# Side-Chain Replacements in an Antibody Fv Facing a Bacterial Single-Stranded DNA-Binding Protein

The surface covered by this binder was one face of a helix, lined with small, acidic and aromatic side chains, together with parts of neighbouring strands and loops. It belonged to a bacterial single-stranded DNA-binding protein, which coats DNA strands exposed during replication and repair. The binder was an antibody Fv, with a heavy chain variable domain (VH) and a light chain variable domain (VL). Structures and outcomes alike were computed, and nothing here was measured.

Target sequence: MSQYSINRVVLVGRLTQDPELRALPSGTSVCAMRIACNSRQRDADGTYSERPNYFDVSSFGAAGENVAEFMRKGSRVAIDGRLEWREWEAEQKKRQAVSIVADSVMFLDSPGERRAEEGGELAGVGAGGADDGLDF

Starting Fv, VH then VL: VH: EVKLVESGEGLVKPGGSLKLSCAASGFTVSKHIMSWVRQTPEKRLDWVAYIAISSDPSYYADTVKGRFTISRDNARNTLYLQMSSLKSEDTAMYYCTRSTIKSSGSVMDVWGTGTTVTVSS VL: DIVMTQSQKFMSTSVGDRVSVTCKASQNIGNYLAWYQQKSGQSPKVVIYSASSRYSGVPDRFTGSGSGTDFTLTISNVQSEDLAEYFCHQSKRFPRTFGGGTKLEIK

The two are predicted to dock like this:
């Protein structure tokens, strides 16, 4: 059955705050990201508006440490990860949550390059847009 | 004991090349962000290059981008800086560093003893 | 680039004094600041990280304070072994940048 399951999350967006690095009791690093990934929605009058989405994503180990070192609020990021579901009991009620765990994190902004045309790289950084996000 | 020792010092002419080595002991290079920092004759400290915990990505100061390459050899536990197209302004004491990542930033908590690069005609 | 300014190039002190070294960032860097000590003929060593946390083995007479753009390294009861050059360093944004240094000397 597991070979027929698909569990993938792909996001491209920007960090809403600086990443938060912490250590688990095991000593493993965990980096928490909050990623803005807005969607377009059609309003009742037929015009479009932008709806904000904020996703909490965790990255573990070396990948998480790299995120904590090289990314900041406004950094443009792509993640390829999975959903994880958990439940627990609190106050005699079952609670559940779904979280996103990154398997890969791509840094779409080069720290030394603010403009894509200057670097010619894969990151897809447009002139001014992504670089403006790095200057908070 | 945690230790970094640079080697490869040299006197080179403008346009020349030099490769610096940094041997690490007491810790595993591949598990840390490593960097090169230089100190000019005027005692100003400039970062040169960083290498992520994985070998990709690497980051460079604008003044050295395209001319310098940071790399590491995990089997030898050694960090390298390949320098090409050297200019007089590259004259400095070069340090390799190990970084430890804290919740708000990083700290270069291990520094080597330094190795001198002199570029003059 | 974030410019880190240490306006005092030299500061004179005596053993037992209290001295403060200042550092100003051209942009808000939160507490992404470290202080390094460099004694003559030696490589730099970290003293303070995250603006106010002492690195392991650093005497408690060293205190760091400030956040945002204005930072201070204070050394109380200065000892002869504290005479060195002190550099601030920001790790908020690339390129990482150092202050120009403040040399602490006896006058």
């Amino acid at each position: 059955m597991s070979q027929y399951s698909i569990n993938r999350v792909v996001l491209v967006g920007r960090l809403t705050q600086d990443p938060e690095l912490r250590a688990l009791p095991s000593g493993t690093s965990v980096c928490a990201m909050r990623i803005a990934c807005n969607s377009r929605q059609r309003d009742a009058d037929g015009t479009y508006s932008e709806r904000p989405n904020y996703f909490d994503v965790s990255s573990f180990g070396a990948a998480g440490e790299n995120v904590a070192e090289f990314m900041r609020k406004g950094s443009r990021v792509a993640i390829d990860g999975r959903l994880e579901w958990r439940e627990w009991e609190a106050e005699q009620k079952k609670r559940q949550a779904v979280s996103i765990v990154a398997d890969s994190v791509m840094f779409l902004d080069s720290p030394g390059e603010r403009r894509a045309e200057e670097g010619g790289e894969l990151a897809g950084v447009g002139a001014g847009g992504a670089d403006d996000g790095l200057d908070f | 004991e945690v230790k970094l020792v640079e080697s490869g010092e040299g006197l080179v002419k403008p346009g020349g090349s030099l490769k610096l080595s940094c041997a690490a002991s007491g810790f595993t290079v591949s598990k840390h962000i490593m960097s090169w920092v230089r100190q000019t004759p005027e005692k100003r400290l400039d970062w040169v290059a960083y290498i992520a915990i994985s070998s990709d990505p690497s980051y460079y100061a604008d003044t050295v981008k395209g001319r310098f390459t940071i790399s590491r050899d995990n089997a030898r536990n050694t960090l390298y800086l390949q320098m090409s197209s050297l200019k007089s302004e590259d004259t400095a004491m070069y340090y390799c560093t190990r970084s430890t990542i804290k919740s708000s930033g990083s700290v270069m908590d291990v520094w080597g003893t330094g190795t001198t690069v002199t570029v003059s005609s | 680039d974030i410019v880190m300014t240490q306006s005092q190039k030299f500061m004179s002190t005596s053993v037992g004094d209290r001295v403060s070294v200042t550092c100003k960032a051209s942009q808000n860097i939160g507490n992404y600041l470290a202080w390094y000590q460099q004694k003559s003929g030696q490589s730099p060593k970290v003293v303070i990280y995250s603006a106010s946390s002492r690195y392991s083995g650093v005497p408690d007479r060293f205190t760091g304070s400030g956040s945002g753009t204005d930072f201070t390294l204070t050394i109380s009861n200065v000892q002869s072994e504290d005479l060195a050059e002190y550099f601030c360093h920001q790790s908020k944004r690339f390129p990482r940048t150092f202050g120009g240094g403040t040399k602490l000397e006896i006058k």

Residues were numbered sequentially along each chain. On the target, the helix offered Ala62, Glu65, Asn66, Ala68, Glu69 and Phe70. Leu21 and Phe107 came from strands, while Asp18, Arg72 and the stretch from Ser110 to Glu113 lay in loops.

In the starting model, VH Ile33, Tyr50, Ala52 and Tyr59 gathered around target Phe70, with Ile33 also against Glu69 and Tyr59 also against Pro111. VH Ile53 lay over Ala62, Glu65 and Asn66, and its backbone hydrogen-bonded to Asn66. VH Ile101 reached Leu21, Glu65, Ala68 and Glu69, and VH Ser106 hydrogen-bonded to Glu69. From VL, Arg96 formed a salt bridge with Glu69, Lys92 formed one with Asp18, and Phe94 covered Phe70 and Pro111.

Each trial was compared with the template, meaning the best design so far. A replacement was carried forward only if its predicted binding was stronger.

## Trial 1: VH Y50R

This replacement in CDR-H2 put arginine where tyrosine had been, and predicted binding was far weaker. The template stayed as it was. Tyr50 had rested its ring on target Phe70, whereas the modelling found no dependable placement for Arg50. The contacts therefore left the size of the loss unexplained, especially as acidic Glu69 lay close by.

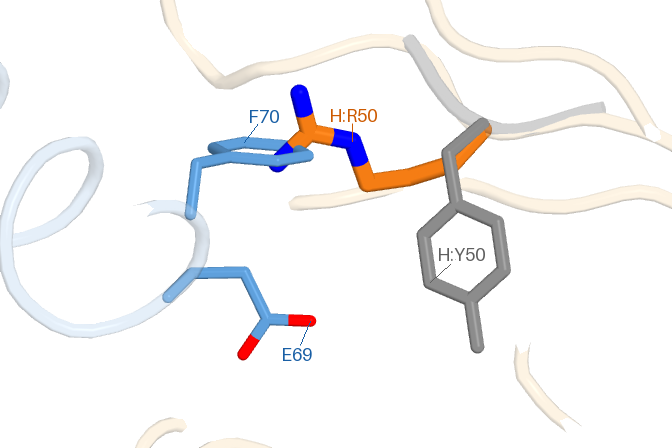
VH Y50R near target Glu69 and Phe70, laid onto the earlier design's pose, with the old side chain in gray, the new one in orange and target residues in blue. The close-ups each come from a single predicted structure, whose polar contacts are dashed; the text goes by what most predictions agree on, which may be fewer bonds.

## Trial 2: VH I33V

In CDR-H1, valine took the place of isoleucine at position 33. Predicted binding was essentially unchanged, so the template was kept. Ile33 had touched target Glu69 and Phe70, and Val33 held only Phe70. Both side chains are greasy and branched, which probably explains why the shorter one did about as well against the aromatic ring.

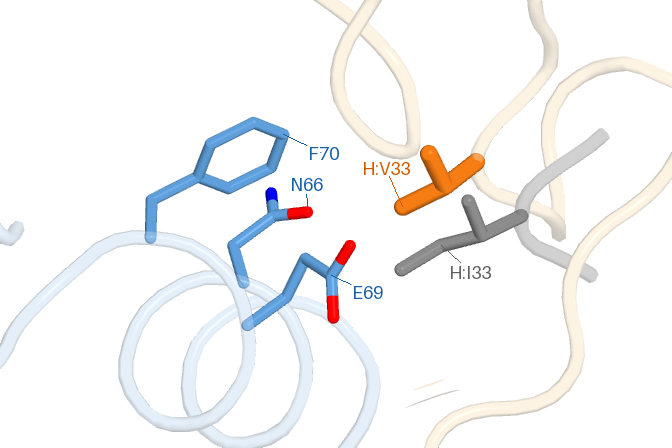
VH I33V beside target Asn66, Glu69 and Phe70.

## Trial 3: VH I101V

The same kind of trimming was applied in CDR-H3, at position 101. Here predicted binding was stronger, and I101V entered the template. Val101 still lay against target Leu21, Glu65 and Ala68 but gave up Glu69. VH Tyr50 now touched Glu69 as well as Phe70, while VL Tyr32 lost its hydrogen bond to Asp18. Perhaps the smaller side chain let the surrounding residues settle better, though the contacts alone did not prove it.

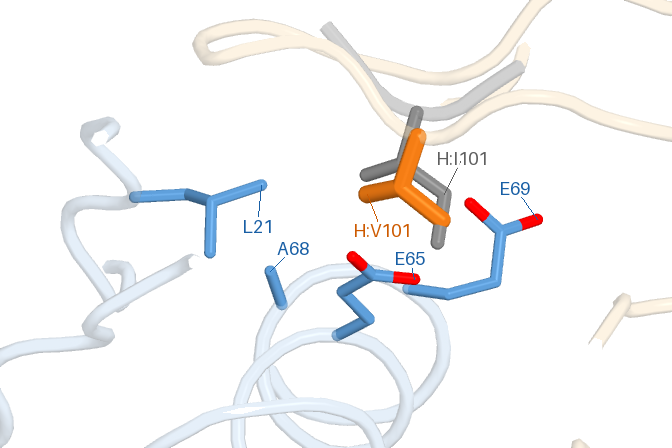
VH I101V among target Leu21, Glu65, Ala68 and Glu69.

## Trial 4: VH G105R with VL R93K

Two replacements were made together, one in CDR-H3 and one in CDR-L3. The pair gave weaker predicted binding, and the template did not change. Gly105 had only grazed target Glu69, and Arg105 found no lasting partner there despite its positive charge. Position 93 of VL had no steady contact before or after. VH Ser104 gained a hydrogen bond to the backbone of Leu21, and VL Tyr32 regained its bond to Asp18, but VH Tyr50 lost Glu69. The contacts did not settle which replacement did the harm.

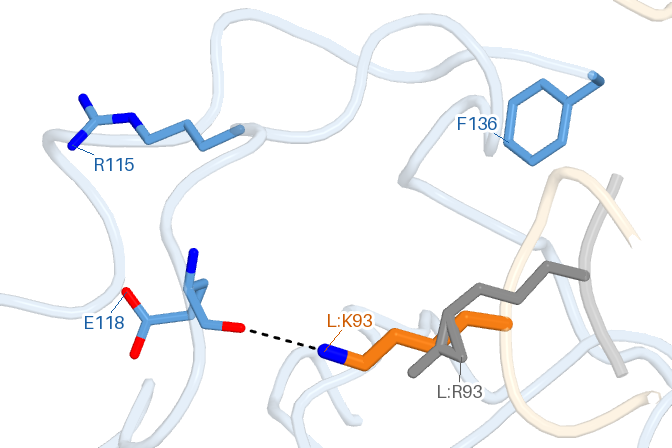
VL R93K, one of the trial's two replacements, near target Arg115, Glu118 and Phe136.

## Trial 5: VH Y59M

Methionine replaced tyrosine at position 59, in CDR-H2. Predicted binding was much the same, and Tyr59 stayed in the template. Both side chains covered target Phe70 and Pro111. It seems that a long, flexible, nonpolar side chain could stand in for the aromatic ring on this greasy patch.

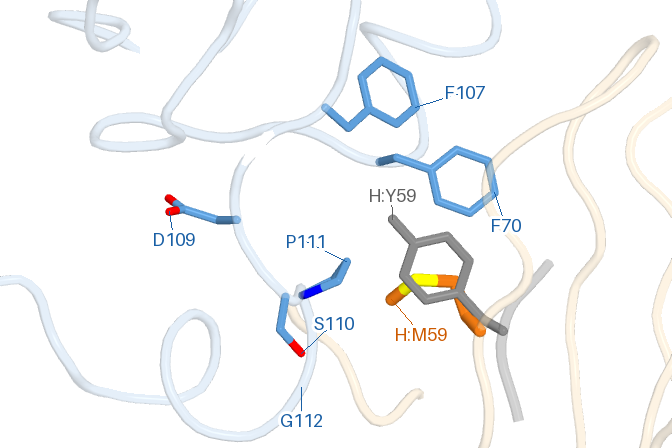
VH Y59M near target Phe70, Phe107, Asp109, Ser110, Pro111 and Gly112.

## Trial 6: VH I53Q with VL R93I

This pair joined glutamine in CDR-H2 to isoleucine in CDR-L3. Predicted binding was weaker, and neither replacement was kept. Gln53 remained against target Ala62 and Asn66, kept the backbone hydrogen bond to Asn66, and exchanged its packing on Glu65 for a hydrogen bond. VL Ile93, like Arg93 before it, had no steady contact, while VL Phe94 lost Pro111. A polar side chain may have suited the spot beside Ala62 less well than a greasy one, but the two replacements were not separated.

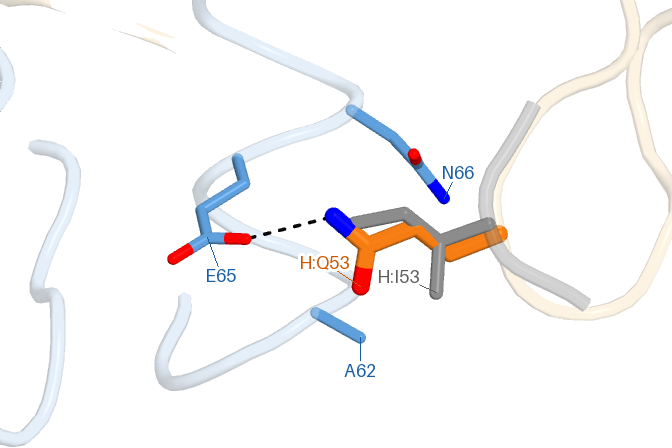
VH I53Q, one of the trial's two replacements, over target Ala62, Glu65 and Asn66.

## Trial 7: VH A52Y with VH I53R

Two neighbours in CDR-H2 were enlarged at once, alanine to tyrosine and isoleucine to arginine. Predicted binding was far weaker, and the template stood. Ala52 had sat against target Phe70, and Ile53 over Ala62, Glu65 and Asn66. Neither new side chain could be placed with any assurance. So much added bulk probably did not fit against the helix, though which replacement mattered more was left open.

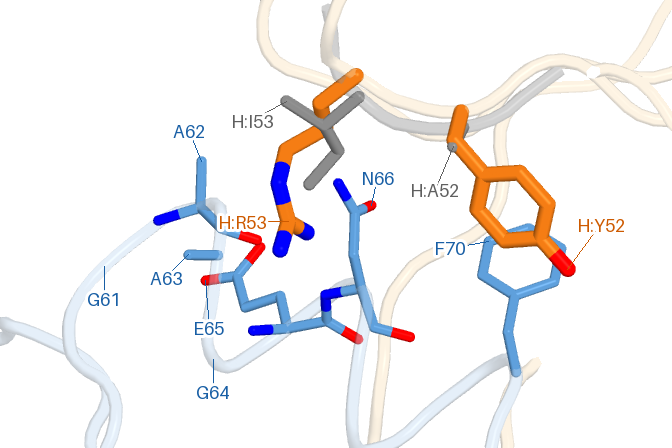
VH A52Y and I53R, laid onto the earlier design's pose, near target Gly61, Ala62, Ala63, Gly64, Glu65, Asn66 and Phe70.

## Trial 8: VL F94W

Tryptophan replaced phenylalanine in CDR-L3, and predicted binding barely moved. The template kept Phe94. That residue had covered target Phe70 and Pro111. Trp94 held Phe70, lost Pro111, and gained a hydrogen bond to the backbone of Glu69. VL Arg93 picked up a salt bridge with Asp18, while VH Tyr50 lost Glu69 and VL Tyr32 lost Arg72. Gains and losses may simply have offset one another.

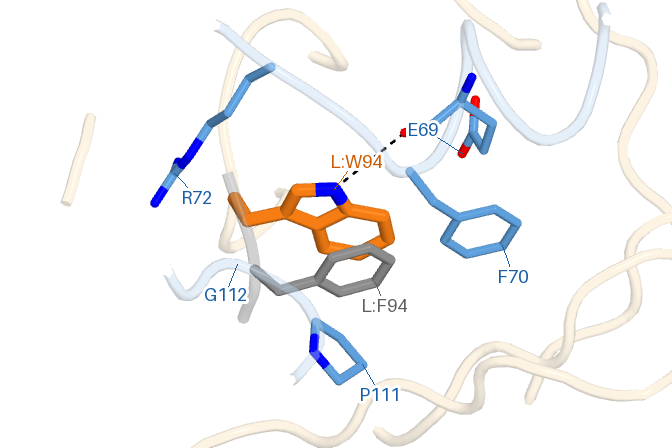
VL F94W beside target Glu69, Phe70, Arg72, Pro111 and Gly112.

## Trial 9: VL R93D

At position 93 in CDR-L3, aspartate reversed the charge of arginine. Predicted binding was about level with the template, which was retained. Arg93 had no steady target contact, whereas Asp93 formed salt bridges with target Arg114 and Arg115. Opposite charges explain the new contacts. Salt bridges near the rim of an interface often add little, because water already serves both partners well, and that may have been the case here.

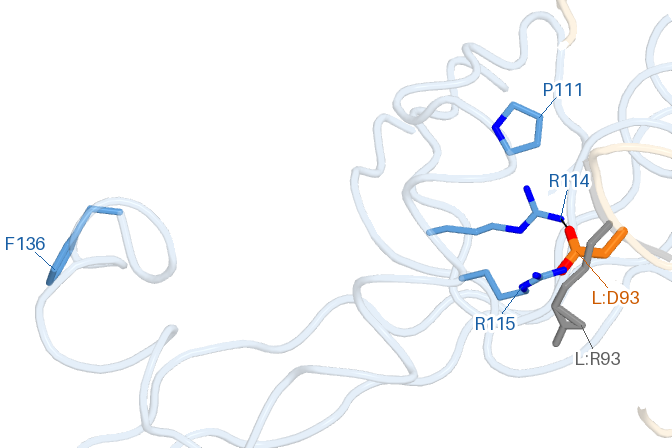
VL R93D near target Pro111, Arg114, Arg115 and Phe136.

## Trial 10: VH I53A with VH P57F

Both replacements lay in CDR-H2: one cut isoleucine down to alanine, and the other swapped proline for phenylalanine. Predicted binding was stronger, and both joined the template. Ala53 lost the side-chain contacts with target Ala62, Glu65 and Asn66 but kept its backbone hydrogen bond to Asn66. Pro57 had touched only Phe107, whereas Phe57 covered Phe70, Phe107 and Pro111. The binding pose also shifted. VH Tyr59 gained a hydrogen bond to the backbone of Gly112 but left Phe70, as did VH Ala52, and VH Tyr50 lost Glu69. The added aromatic contact was a plausible source of the gain, although the pair was never split.

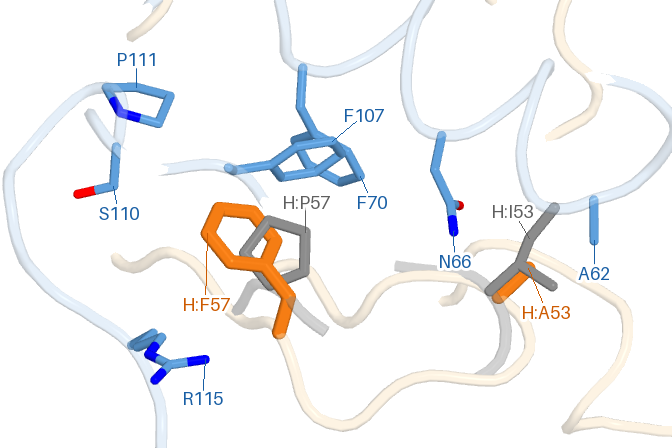
VH I53A and P57F, with the old binder laid onto the new pose, near target Ala62, Asn66, Phe70, Phe107, Ser110, Pro111 and Arg115.

## Trial 11: VH S106L

Leucine replaced serine at position 106, in CDR-H3. Predicted binding was far weaker, and Ser106 was kept. Its side chain had hydrogen-bonded to target Glu69, but Leu106 had no reliable modelled position. A greasy side chain cannot make that bond, which probably accounted for at least part of the loss.

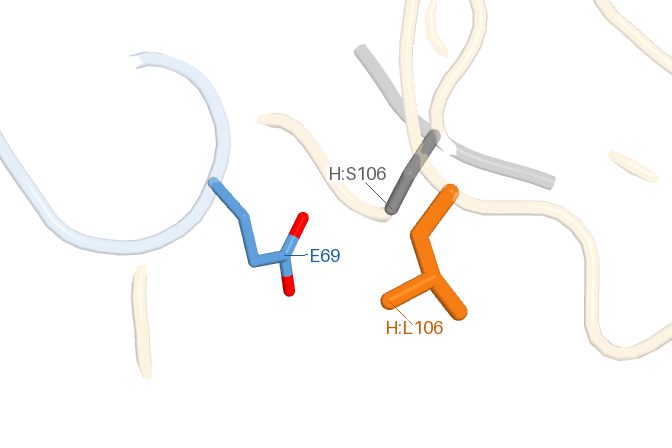
VH S106L facing target Glu69.

## Trial 12: VL R93P

Proline was placed at position 93 in CDR-L3, giving weaker predicted binding and leaving the template in place. Arg93 had by now come near target Arg72, an unfavourable pairing of like charges, and Pro93 only brushed that residue. Yet the pose shifted, and neighbouring VL Lys92 lost its salt bridge with Asp18. Proline's rigidity may have disturbed the loop enough to cost more than the removed repulsion gave back.

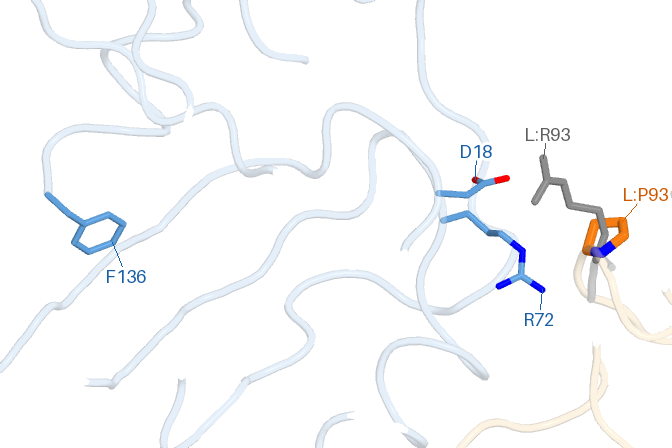
VL R93P near target Asp18, Arg72 and Phe136.

## Trial 13: VH Y50K

Position 50 in CDR-H2 was revisited, this time with lysine in place of tyrosine. Predicted binding was stronger, and Y50K entered the template. Tyr50 had touched only target Phe70, whereas Lys50 lay against both Phe70 and Glu69 and formed a salt bridge with Glu69. The pose shifted again: VH Ala52 returned to Phe70, the backbones of VL Ser91 and Lys92 hydrogen-bonded to Arg72, and VH Ile33 gave up Phe70. Pairing opposite charges was the likeliest benefit. Arg50 had failed in an earlier template, so positive charge alone was not a sufficient rule.

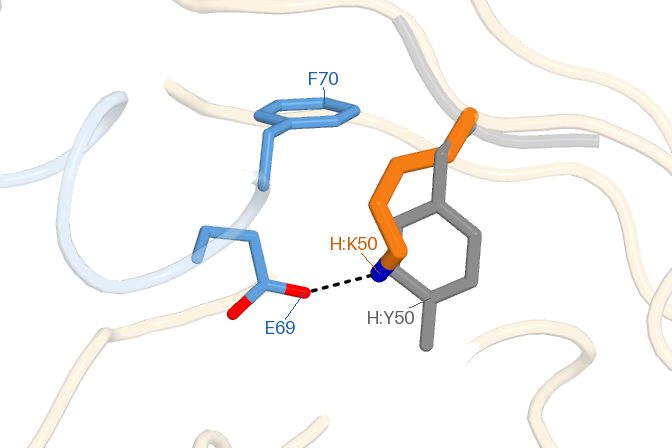
VH Y50K beside target Glu69 and Phe70.

## Trial 14: VH V101I

Isoleucine was returned to position 101 in CDR-H3. Predicted binding was practically the same, and Val101 remained in the template. Val101 had touched target Leu21 and Glu65, and Ile101 added Glu69. The extra reach brought no clear gain, perhaps because Lys50 and Ser106 of VH and Arg96 of VL already engaged that glutamate.

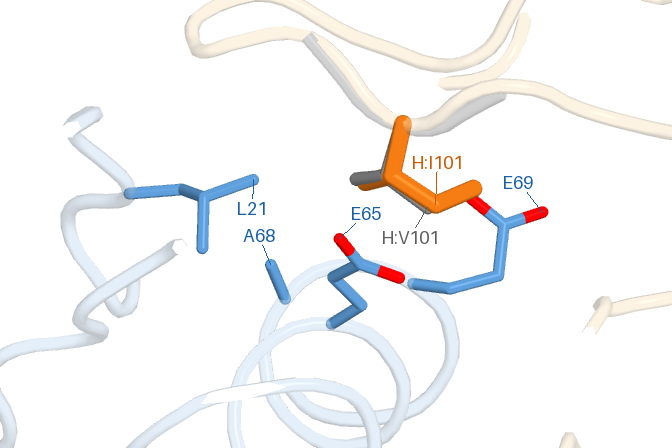
VH V101I among target Leu21, Glu65, Ala68 and Glu69.

## The overall best design

The best design carried four VH replacements, Y50K, I53A, P57F and I101V, and left VL untouched. Its predicted binding was far stronger than that of the starting Fv.

Best design, VH then VL: VH: EVKLVESGEGLVKPGGSLKLSCAASGFTVSKHIMSWVRQTPEKRLDWVAKIAASSDFSYYADTVKGRFTISRDNARNTLYLQMSSLKSEDTAMYYCTRSTVKSSGSVMDVWGTGTTVTVSS VL: DIVMTQSQKFMSTSVGDRVSVTCKASQNIGNYLAWYQQKSGQSPKVVIYSASSRYSGVPDRFTGSGSGTDFTLTISNVQSEDLAEYFCHQSKRFPRTFGGGTKLEIK

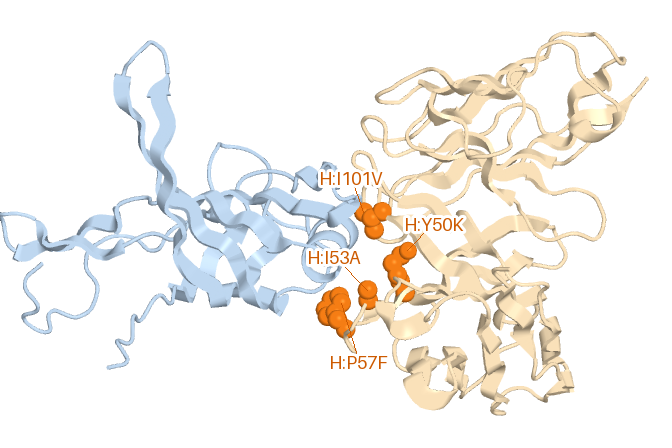
The whole complex, with the target in pale blue, the binder in pale orange, and the side chains that differ from the start as orange spheres.

## What this target wants from a binder

The predictions favoured a binder that surrounded target Phe70 with nonpolar or aromatic side chains and answered Glu69 with positive charge and a hydrogen bond. Around Phe70, Phe107 and Pro111, they favoured phenylalanine at VH 57, though its gain arrived together with I53A. An aromatic residue suited VL 94, where phenylalanine and tryptophan were nearly equal, and VH 59 accepted tyrosine or methionine.

For Glu69, the favoured partners were lysine at VH 50, serine at VH 106 and the original arginine at VL 96. Arginine at VH 50 was strongly disfavoured, but only in the starting design, and leucine at VH 106 was strongly disfavoured too.

Against the helix, small residues looked safest. Alanine at VH 53 kept the backbone bond to Asn66, while glutamine and arginine there appeared only in weaker pairs. Enlarging VH 52 was tried only in one such pair, so caution there remained provisional. VH 33 tolerated isoleucine or valine. Valine at VH 101 helped early on, but isoleucine was its equal in the later template.

At the edge, VL Lys92 was worth preserving for its salt bridge with Asp18. VL 93 offered little: aspartate changed nothing, proline hurt, and lysine and isoleucine were never tested alone. The predictions therefore favoured filling the greasy patch and matching Glu69's charge, while avoiding bulk against the helix and the loss of Ser106.